Replacements in a minibinder against a Dermacoccus DUF1877 family protein

The target was a DUF1877 family protein from Dermacoccus.

Target sequence: MALQIDYFAAASDDEAAALVNLETGVRSIPFDDESDAPAVEYDVVPSQVVDPGLALGYLNELLTGVPVEEFVTNGWPALVATSDDEQKFVLQVDPGFVALMSTREGPFDDLAAQWAAVEAPEDADEWDADPRELGEFLAQFVALALTAGDEGKHVYCWLWP

Starting binder sequence: SEELREIRREHAKNYIELTKRYQEKFKEMKENGSDPREMRRAVREFARDLHRMQRQFEELIEQ

The two are predicted to dock like this:
Amino acid sequence: MALQIDYFAAASDDEAAALVNLETGVRSIPFDDESDAPAVEYDVVPSQVVDPGLALGYLNELLTGVPVEEFVTNGWPALVATSDDEQKFVLQVDPGFVALMSTREGPFDDLAAQWAAVEAPEDADEWDADPRELGEFLAQFVALALTAGDEGKHVYCWLWP
Amino acid sequence: SEELREIRREHAKNYIELTKRYQEKFKEMKENGSDPREMRRAVREFARDLHRMQRQFEELIEQ
Repeated sequence: MALQIDYFAAASDDEAAALVNLETGVRSIPFDDESDAPAVEYDVVPSQVVDPGLALGYLNELLTGVPVEEFVTNGWPALVATSDDEQKFVLQVDPGFVALMSTREGPFDDLAAQWAAVEAPEDADEWDADPRELGEFLAQFVALALTAGDEGKHVYCWLWP
Repeated sequence: SEELREIRREHAKNYIELTKRYQEKFKEMKENGSDPREMRRAVREFARDLHRMQRQFEELIEQ
């Protein structure tokens, strides 16, 4: 899939929205020589398969038993910003899901295998996720969620579909 | 190339419009009291439509 997603923590919608026009994602902002201030660095959890709606919704169902249809109705990520070229978006990840993830502990091997095996409908071959990659995502996302909670921040994603 | 930029812009527009369309559908179905089986079927339709859109886009840019 051509999808590029960077999950990150920010203190506000305004801070997160300021990143929407980045052309190569959120990984790390280059040195800012115009302000004499250090470049702002973000801890980024990258993905090409884990979208903040359906993929996280199925994971939420595995963890809580809440049907994915309720997650997509009630916990759908809010659109925070659209880039000037209209190709990129910043979305806020459901705060309840972030709080849930901040309480998880590893190892994530079994959860990742269950998540990889979640059967989407009759077109399930589109969710051909590698369990090892999902396990790496889980470890990074849990760490991101924990840090965000400790710092009073929210979790967002930068999305280039 | 300029053509590739336009293809990407149209795809991004279609992606976000698809998600908005289904978001509105889910909210309407919940307000109308649709049963859980109908809701699950609609989620499956969304997942199918989204995956097909992404696959079509991938094929287009790989040409």

Every structure and every effect on binding described here was computed, not measured in an experiment.

Candidate 1. H11R+R48A+E58L had a negative predicted effect. In the binder's first helix, Arg11 added a hydrogen bond to the backbone of target Pro161. In the second, Ala48 lay against target Pro121 but gave up the salt bridge to Asp123, and Leu58 could not reproduce the glutamate's hydrogen bonds to the backbone of target Met1 and Ala2. These polar losses may have outweighed the gains. The starting design remained the parent sequence.

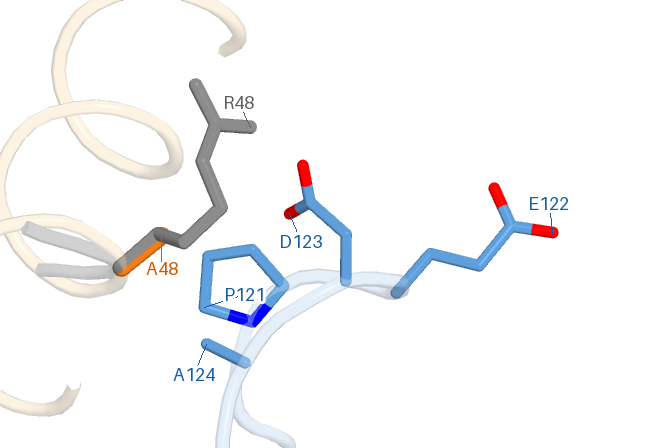
R48A near target Pro121 and Asp123, with the old side chain in gray, the new one in orange and target residues in blue. In every panel, a dashed line is a polar contact in that particular model; the text follows the consensus of the predictions, so the two can differ.

Candidate 2. For R44Q+A47S+E58Q, all in the second helix, the predicted effect was neutral. Gln44 lost the arginine's contact with target Pro121, and the small Ser47 only grazed target Leu54 and Pro121. Gln58 no longer hydrogen-bonded to the target's N-terminus, which suggested that those bonds were dispensable. The parent sequence was kept.

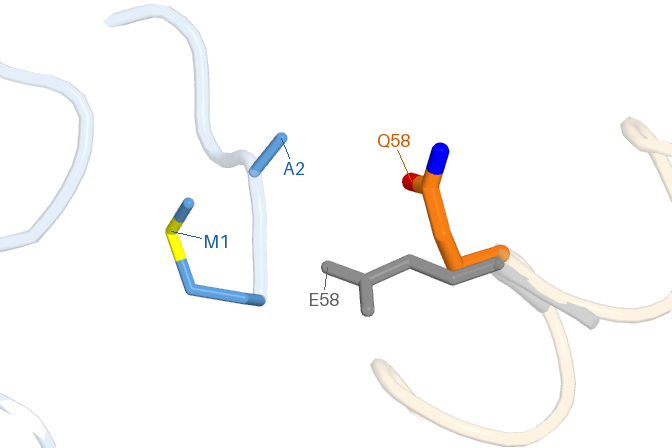
E58Q beside target Met1 and Ala2.

Candidate 3. Y15F+F46D+F57W had a strongly negative predicted effect. The binder could not be placed reliably, so the new contacts were unknown. In the parent sequence, Tyr15 had rested against target Leu159 and Pro161, Phe46 against Leu54 and Trp76, and Phe57 against Ala2. Putting a charged aspartate on a hydrophobic patch was one plausible cause, but the missing tyrosine hydroxyl or the larger tryptophan could also have mattered.

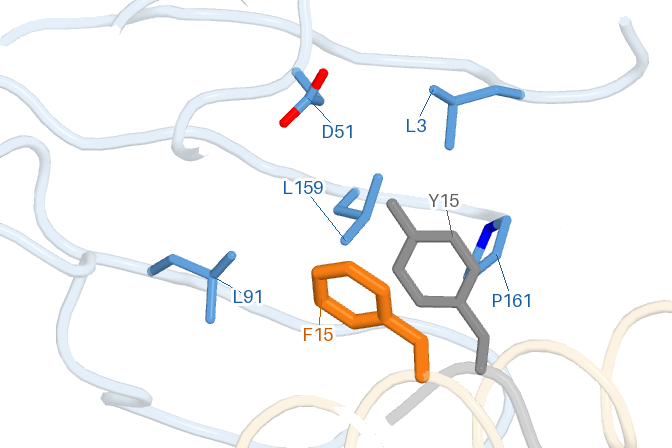
Y15F, laid onto the earlier design's pose, near target Asp51, Leu159 and Pro161.

Candidate 4. With Q23F+F26I+R48Y, the predicted effect was negligible. Binder Phe23 kept the glutamine's contact with target Trp76 and also reached Val72, which Ile26 continued to touch. Tyr48 lost the salt bridge to target Asp123, while binder Lys30 gained one to Glu70. Either the gains and losses balanced or none mattered much, and the parent sequence stayed the same.

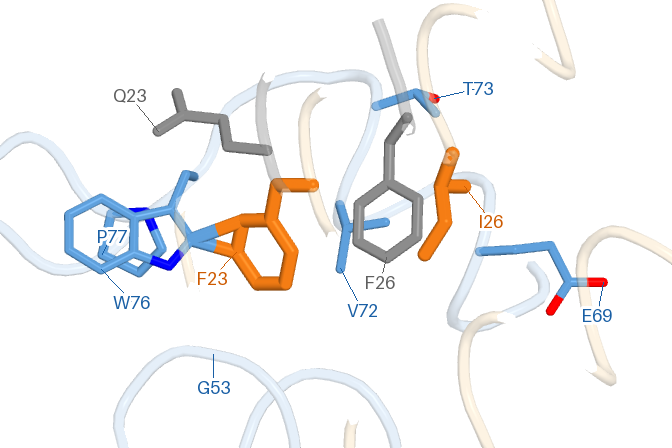
Q23F+F26I near target Val72, Thr73 and Trp76.

Candidate 5. The predicted effect of R5F+R44W+I61N was neutral. Near the binder's N-terminus, Phe5 traded a backbone hydrogen bond with target Gln87 for packing against Asp85 and Gln87. Trp44 met target Pro121, as arginine had, and binder position 61 remained at the fringe of the interface. Aromatic bulk seemed tolerable at positions 5 and 44, but nothing was carried forward.

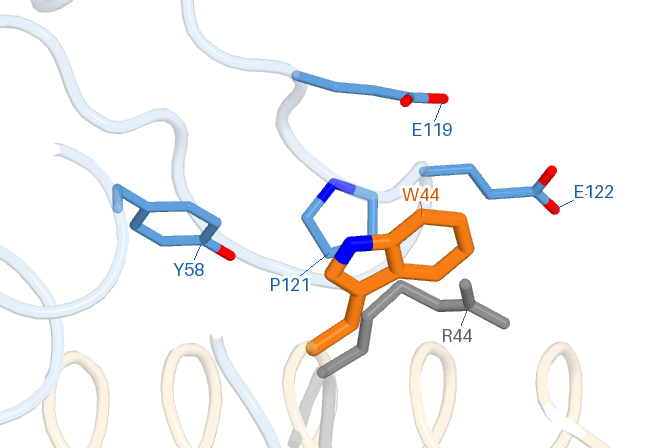
R44W near target Tyr58 and Pro121.

Candidate 6. I16M+Q23R+P36A had a positive predicted effect and became the parent sequence. The contacts did not explain why: binder Met16 met target Phe89, Arg23 met Trp76 and Ala36 brushed Glu69, all as their predecessors had, and a few contacts elsewhere disappeared. Flexible methionine can adapt to an aromatic neighbor, arginine can stack on tryptophan and suits an acidic target, and alanine generally favors helices. Any of these might have contributed.

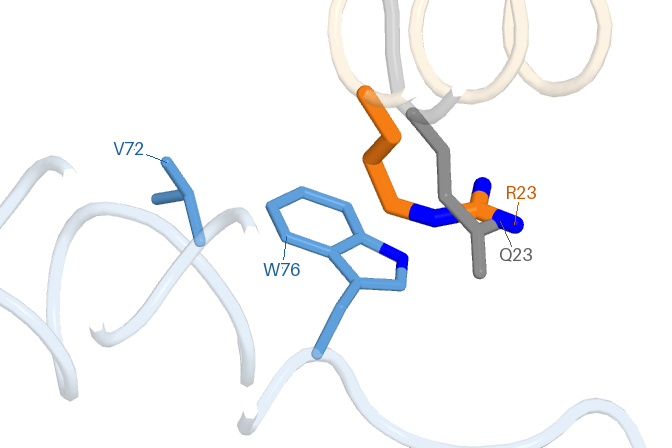
Q23R beside target Val72 and Trp76.

Candidate 7. F46H+F57H+I61L gave a neutral predicted effect and was not adopted. Binder His46 held on to target Leu54 but lost Trp76, His57 only skimmed Ala2 and Pro161, and Leu61 had no stable partner. Binder Arg23 also left target Trp76, forming a hydrogen bond to the backbone of Val72. A smaller, more polar ring therefore appeared acceptable at position 46.

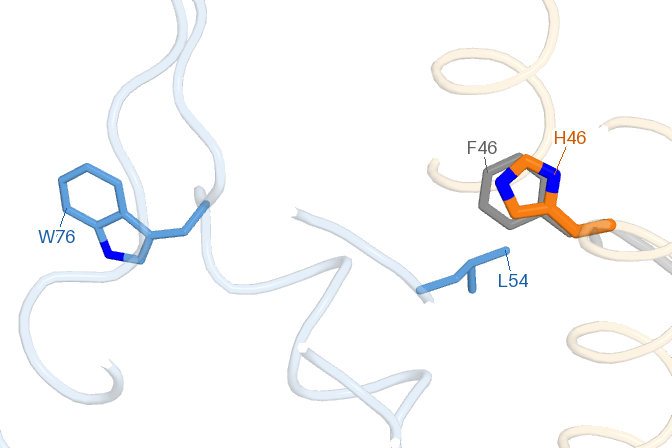
F46H beside target Leu54 and Trp76.

Candidate 8. For A12P+R40V+F46H, the predicted effect was strongly negative. Binder Val40 lost the arginine's salt bridges to target Glu61 and Glu69. Pro12 still sat against target Gln87 and Phe89, but proline lacks the backbone NH needed within a helix, and nearby binder Arg8 lost its hold on Gln87 and Trp160. His46 again touched target Leu54. Since it had been tolerated in candidate 7, the other two replacements were likelier causes.

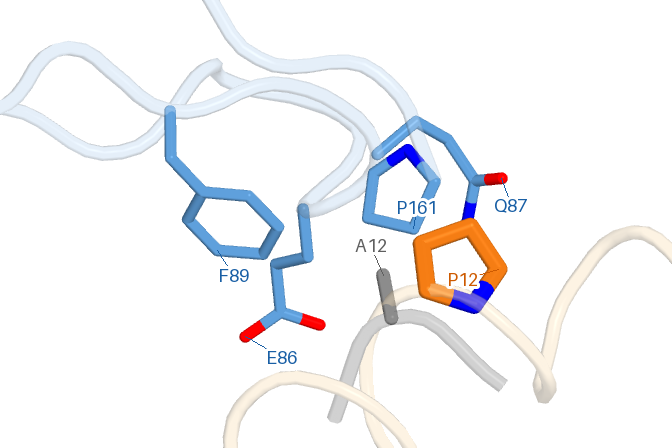
A12P near target Gln87, Phe89 and Pro161.

Candidate 9. R5T+H51R+R52N was neutral in its predicted effect. Binder Thr5 touched target Gln87 as lightly as arginine had in the parent sequence. Arg51 took over the histidine's contact with target Glu126 without forming a salt bridge, and Asn52 lost a faint contact with the same glutamate. These modest changes at the edges of the interface were not retained.

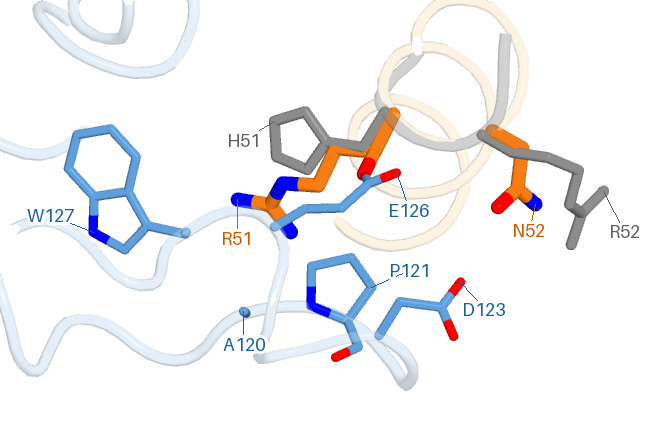
H51R+R52N near target Asp123, Glu126 and Trp127.

Candidate 10. Y15F+F46T+Q54N produced a large negative predicted effect. Binder Phe15 still lay against target Pro161, but Thr46 lost Trp76 and hardly reached Leu54. The shorter Asn54 lost the glutamine's light contacts with target Ala2, Leu3 and Pro161. Removing the ring at position 46 probably left a hydrophobic surface poorly covered. However, both this candidate and candidate 3 also carried Y15F, so the two positions could not be judged separately.

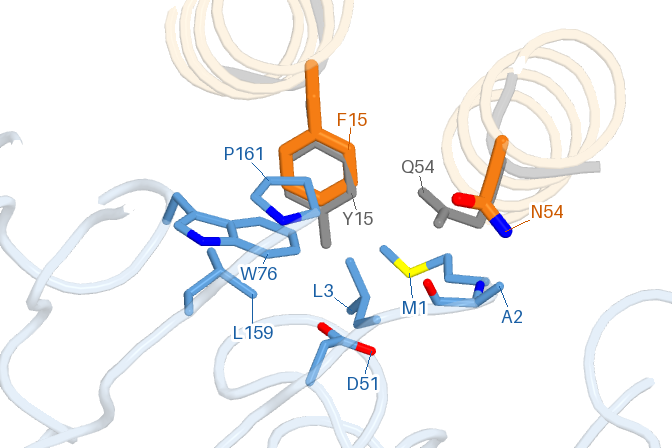
Y15F+Q54N near target Ala2, Leu3, Asp51 and Pro161.

Candidate 11. The predicted effect of R9V+Y15S+A47F was strongly negative. No dependable arrangement of the complex emerged, leaving only the old contacts as a guide. Valine could not replace the salt bridge from binder Arg9 to target Glu86, and serine removed the ring that had covered target Pro161. Phenylalanine at binder position 47 may also have crowded target Leu54, which alanine had just touched.

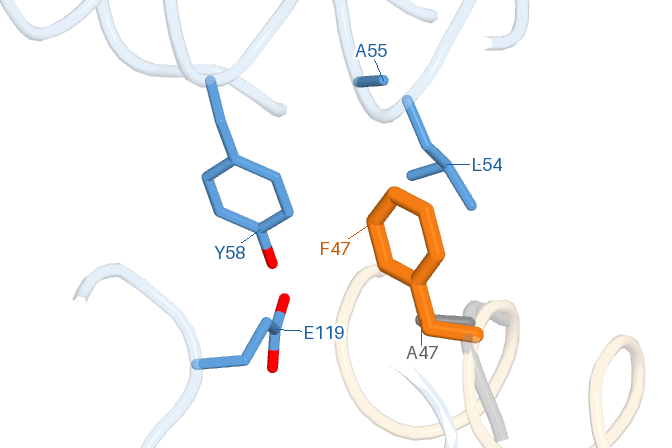
A47F, laid onto the earlier design's pose, near target Leu54 and Tyr58.

Candidate 12. R40E+V43F+R52Q had a sharply negative predicted effect. Binder Phe43 reached target Leu54, Tyr58, Val68, Glu69 and Val72, where valine had met only Glu69, and Gln52 lost a marginal contact with Glu126. Binder Glu40 forfeited the salt bridges to target Glu61 and Glu69 and brought a like charge toward them. Repulsion was a plausible cause, although the bulky phenylalanine may also have shifted the helix. Broader contact did not guarantee a better prediction.

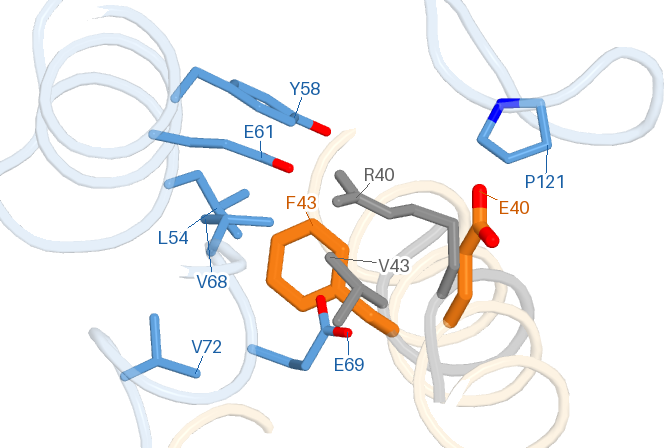
R40E+V43F near target Leu54, Tyr58, Glu61 and Glu69.

Candidate 13. With R40F+R44I+R48L, the predicted effect was heavily negative, and the binder's position was too uncertain to interpret. Three positive charges along one face of the second helix had become hydrophobic side chains opposite an acidic surface. Binder Arg40 had paired with target Glu61 and Glu69, whereas Arg44 and Arg48 had only skirted Asp123. Because positions 44 and 48 had each tolerated uncharged residues earlier, Arg40 was the likeliest critical loss, though the overall drop in charge could have contributed.

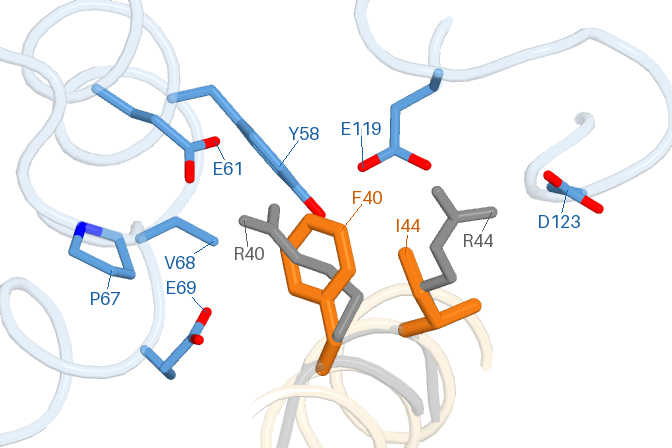
R40F+R44I, laid onto the earlier design's pose, near target Glu61, Glu69 and Asp123.

Candidate 14. R44S+A47L+Q54L gave a strongly negative predicted effect. Each new side chain found a partner: binder Ser44 met target Pro121, Leu47 met Leu54 and Tyr58, and the binder's own Leu54 met target Leu3. Meanwhile, binder His51 lost target Glu126, and Phe57 and Glu58 both lost Ala2. The larger residue at position 47 may have wedged the end of the second helix away, although losing the polar Gln54 was another possible cause.

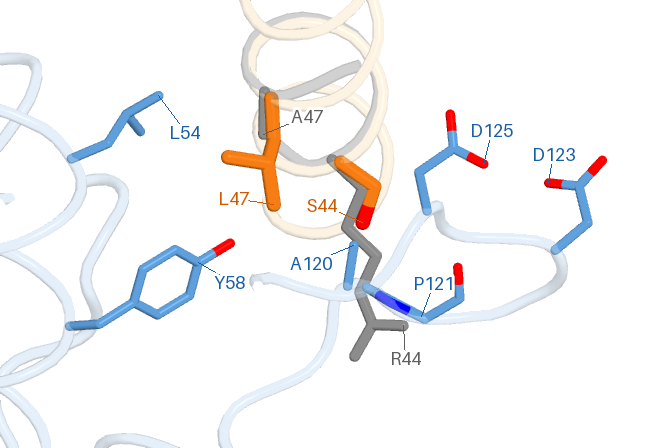
R44S+A47L near target Leu54, Tyr58 and Pro121.

Candidate 15. For R9K+Y15K+A47R, the predicted effect was strongly negative, and no trustworthy model of the complex was obtained. Binder Lys9 preserved the charge that had paired with target Glu86, making it the mildest replacement. Lys15 removed the ring beside target Pro161, and Arg47 put a long, charged side chain where alanine had faced Leu54. Extra positive charge was evidently not enough in itself, even against an acidic target.

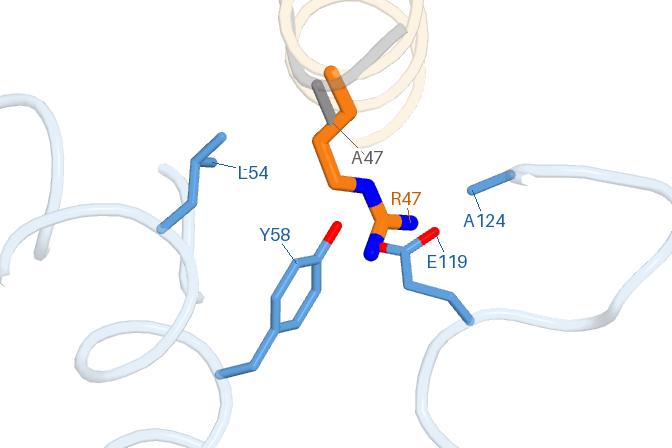
A47R, laid onto the earlier design's pose, near target Leu54, Tyr58 and Glu119.

Candidate 16. The predicted effect of F26L+K27R+H51R was positive, and this became the parent sequence. Binder Leu26 met target Thr73 in place of Val72, Arg27 grazed Thr73, and Arg51 lightly touched Asp125 and Glu126. Binder Arg23 switched from lying against target Trp76 to hydrogen bonding with the backbone of Val72 and Trp76, while Thr19 and Phe46 lost that tryptophan. The smaller leucine may have let the first helix settle differently. H51R had brought no net gain in candidate 9, but none of these replacements was tried alone.

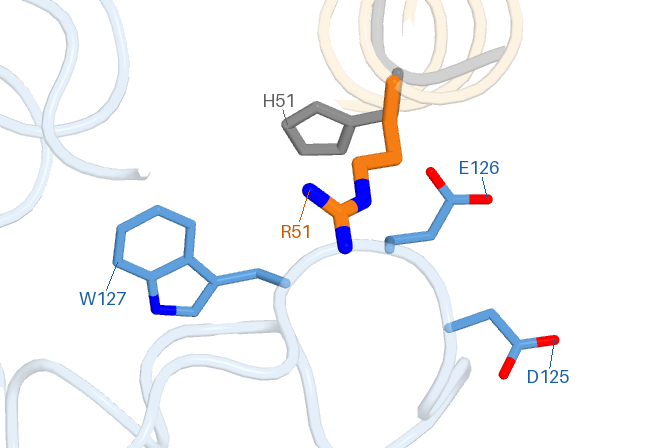
H51R near target Asp125, Glu126 and Trp127.

Candidate 17. K13R+F46H+F57H had no appreciable predicted effect. Binder Arg13, like the lysine before it, had no lasting contact with the target. His46 preserved the contact with target Leu54, and His57 remained at the margin of Pro161. Binder Arg55 gained a salt bridge to target Glu126 without a net benefit. Histidine again seemed an adequate stand-in for both phenylalanines, and the parent sequence was kept.

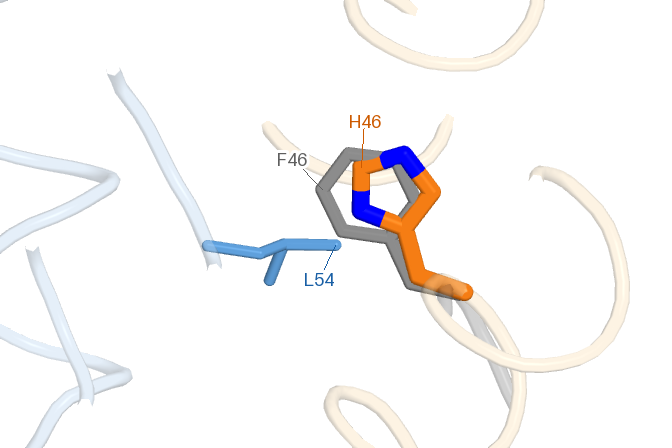
F46H beside target Leu54.

The best design overall was candidate 16, which carried I16M+Q23R+F26L+K27R+P36A+H51R relative to the start. It had a confidently modelled interface and was predicted to bind better than the starting design.

Final binder sequence: SEELREIRREHAKNYMELTKRYREKLREMKENGSDAREMRRAVREFARDLRRMQRQFEELIEQ

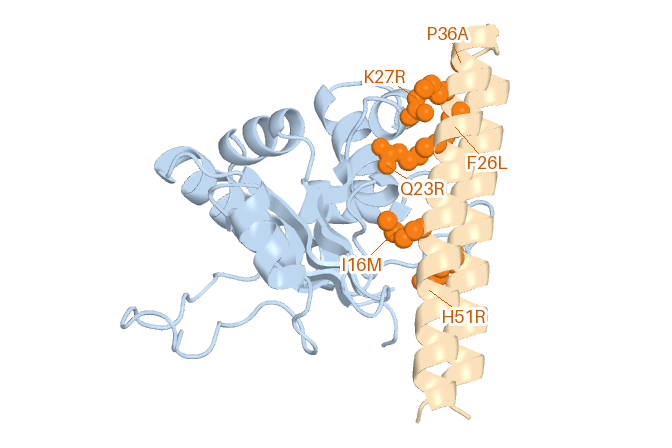
The final complex, with the target in pale blue, the binder in pale orange and side chains that differ from the start as orange spheres.

The predictions favored a binder that combined well-placed arginines with compact hydrophobic contacts, although replacements always came in threes and individual roles remained inferences. On the first helix, they favored keeping Tyr15 against target Pro161, since every candidate that replaced it fared much worse, even with phenylalanine. Small, helix-friendly Ala12 and hydrophobic Met16 covered target Phe89, while Arg8 and Arg9 met the loop containing Glu86 and Gln87. Farther along, the best design used Arg23 to donate hydrogen bonds to the backbone of target Val72, Trp76 and Pro77, with Leu26 against Thr73.

On the second helix, the predictions favored Arg40 paired with target Glu61 and Glu69, Val43 against Val68 and Glu69, a ring such as phenylalanine or histidine at position 46 against target Leu54, and alanine or serine at position 47. Binder Gln54, beside target Leu3, also seemed worth keeping. Binder positions 5, 44, 48, 52, 57, 58 and 61 each accepted at least one replacement with little net change.

The choices to avoid, on these predictions, were an uncharged or acidic residue at binder position 40, a large one at 47, aspartate or threonine at 46, proline at 12 and the loss of Tyr15. Added bulk at 43 also called for caution, however much more of the target it touched.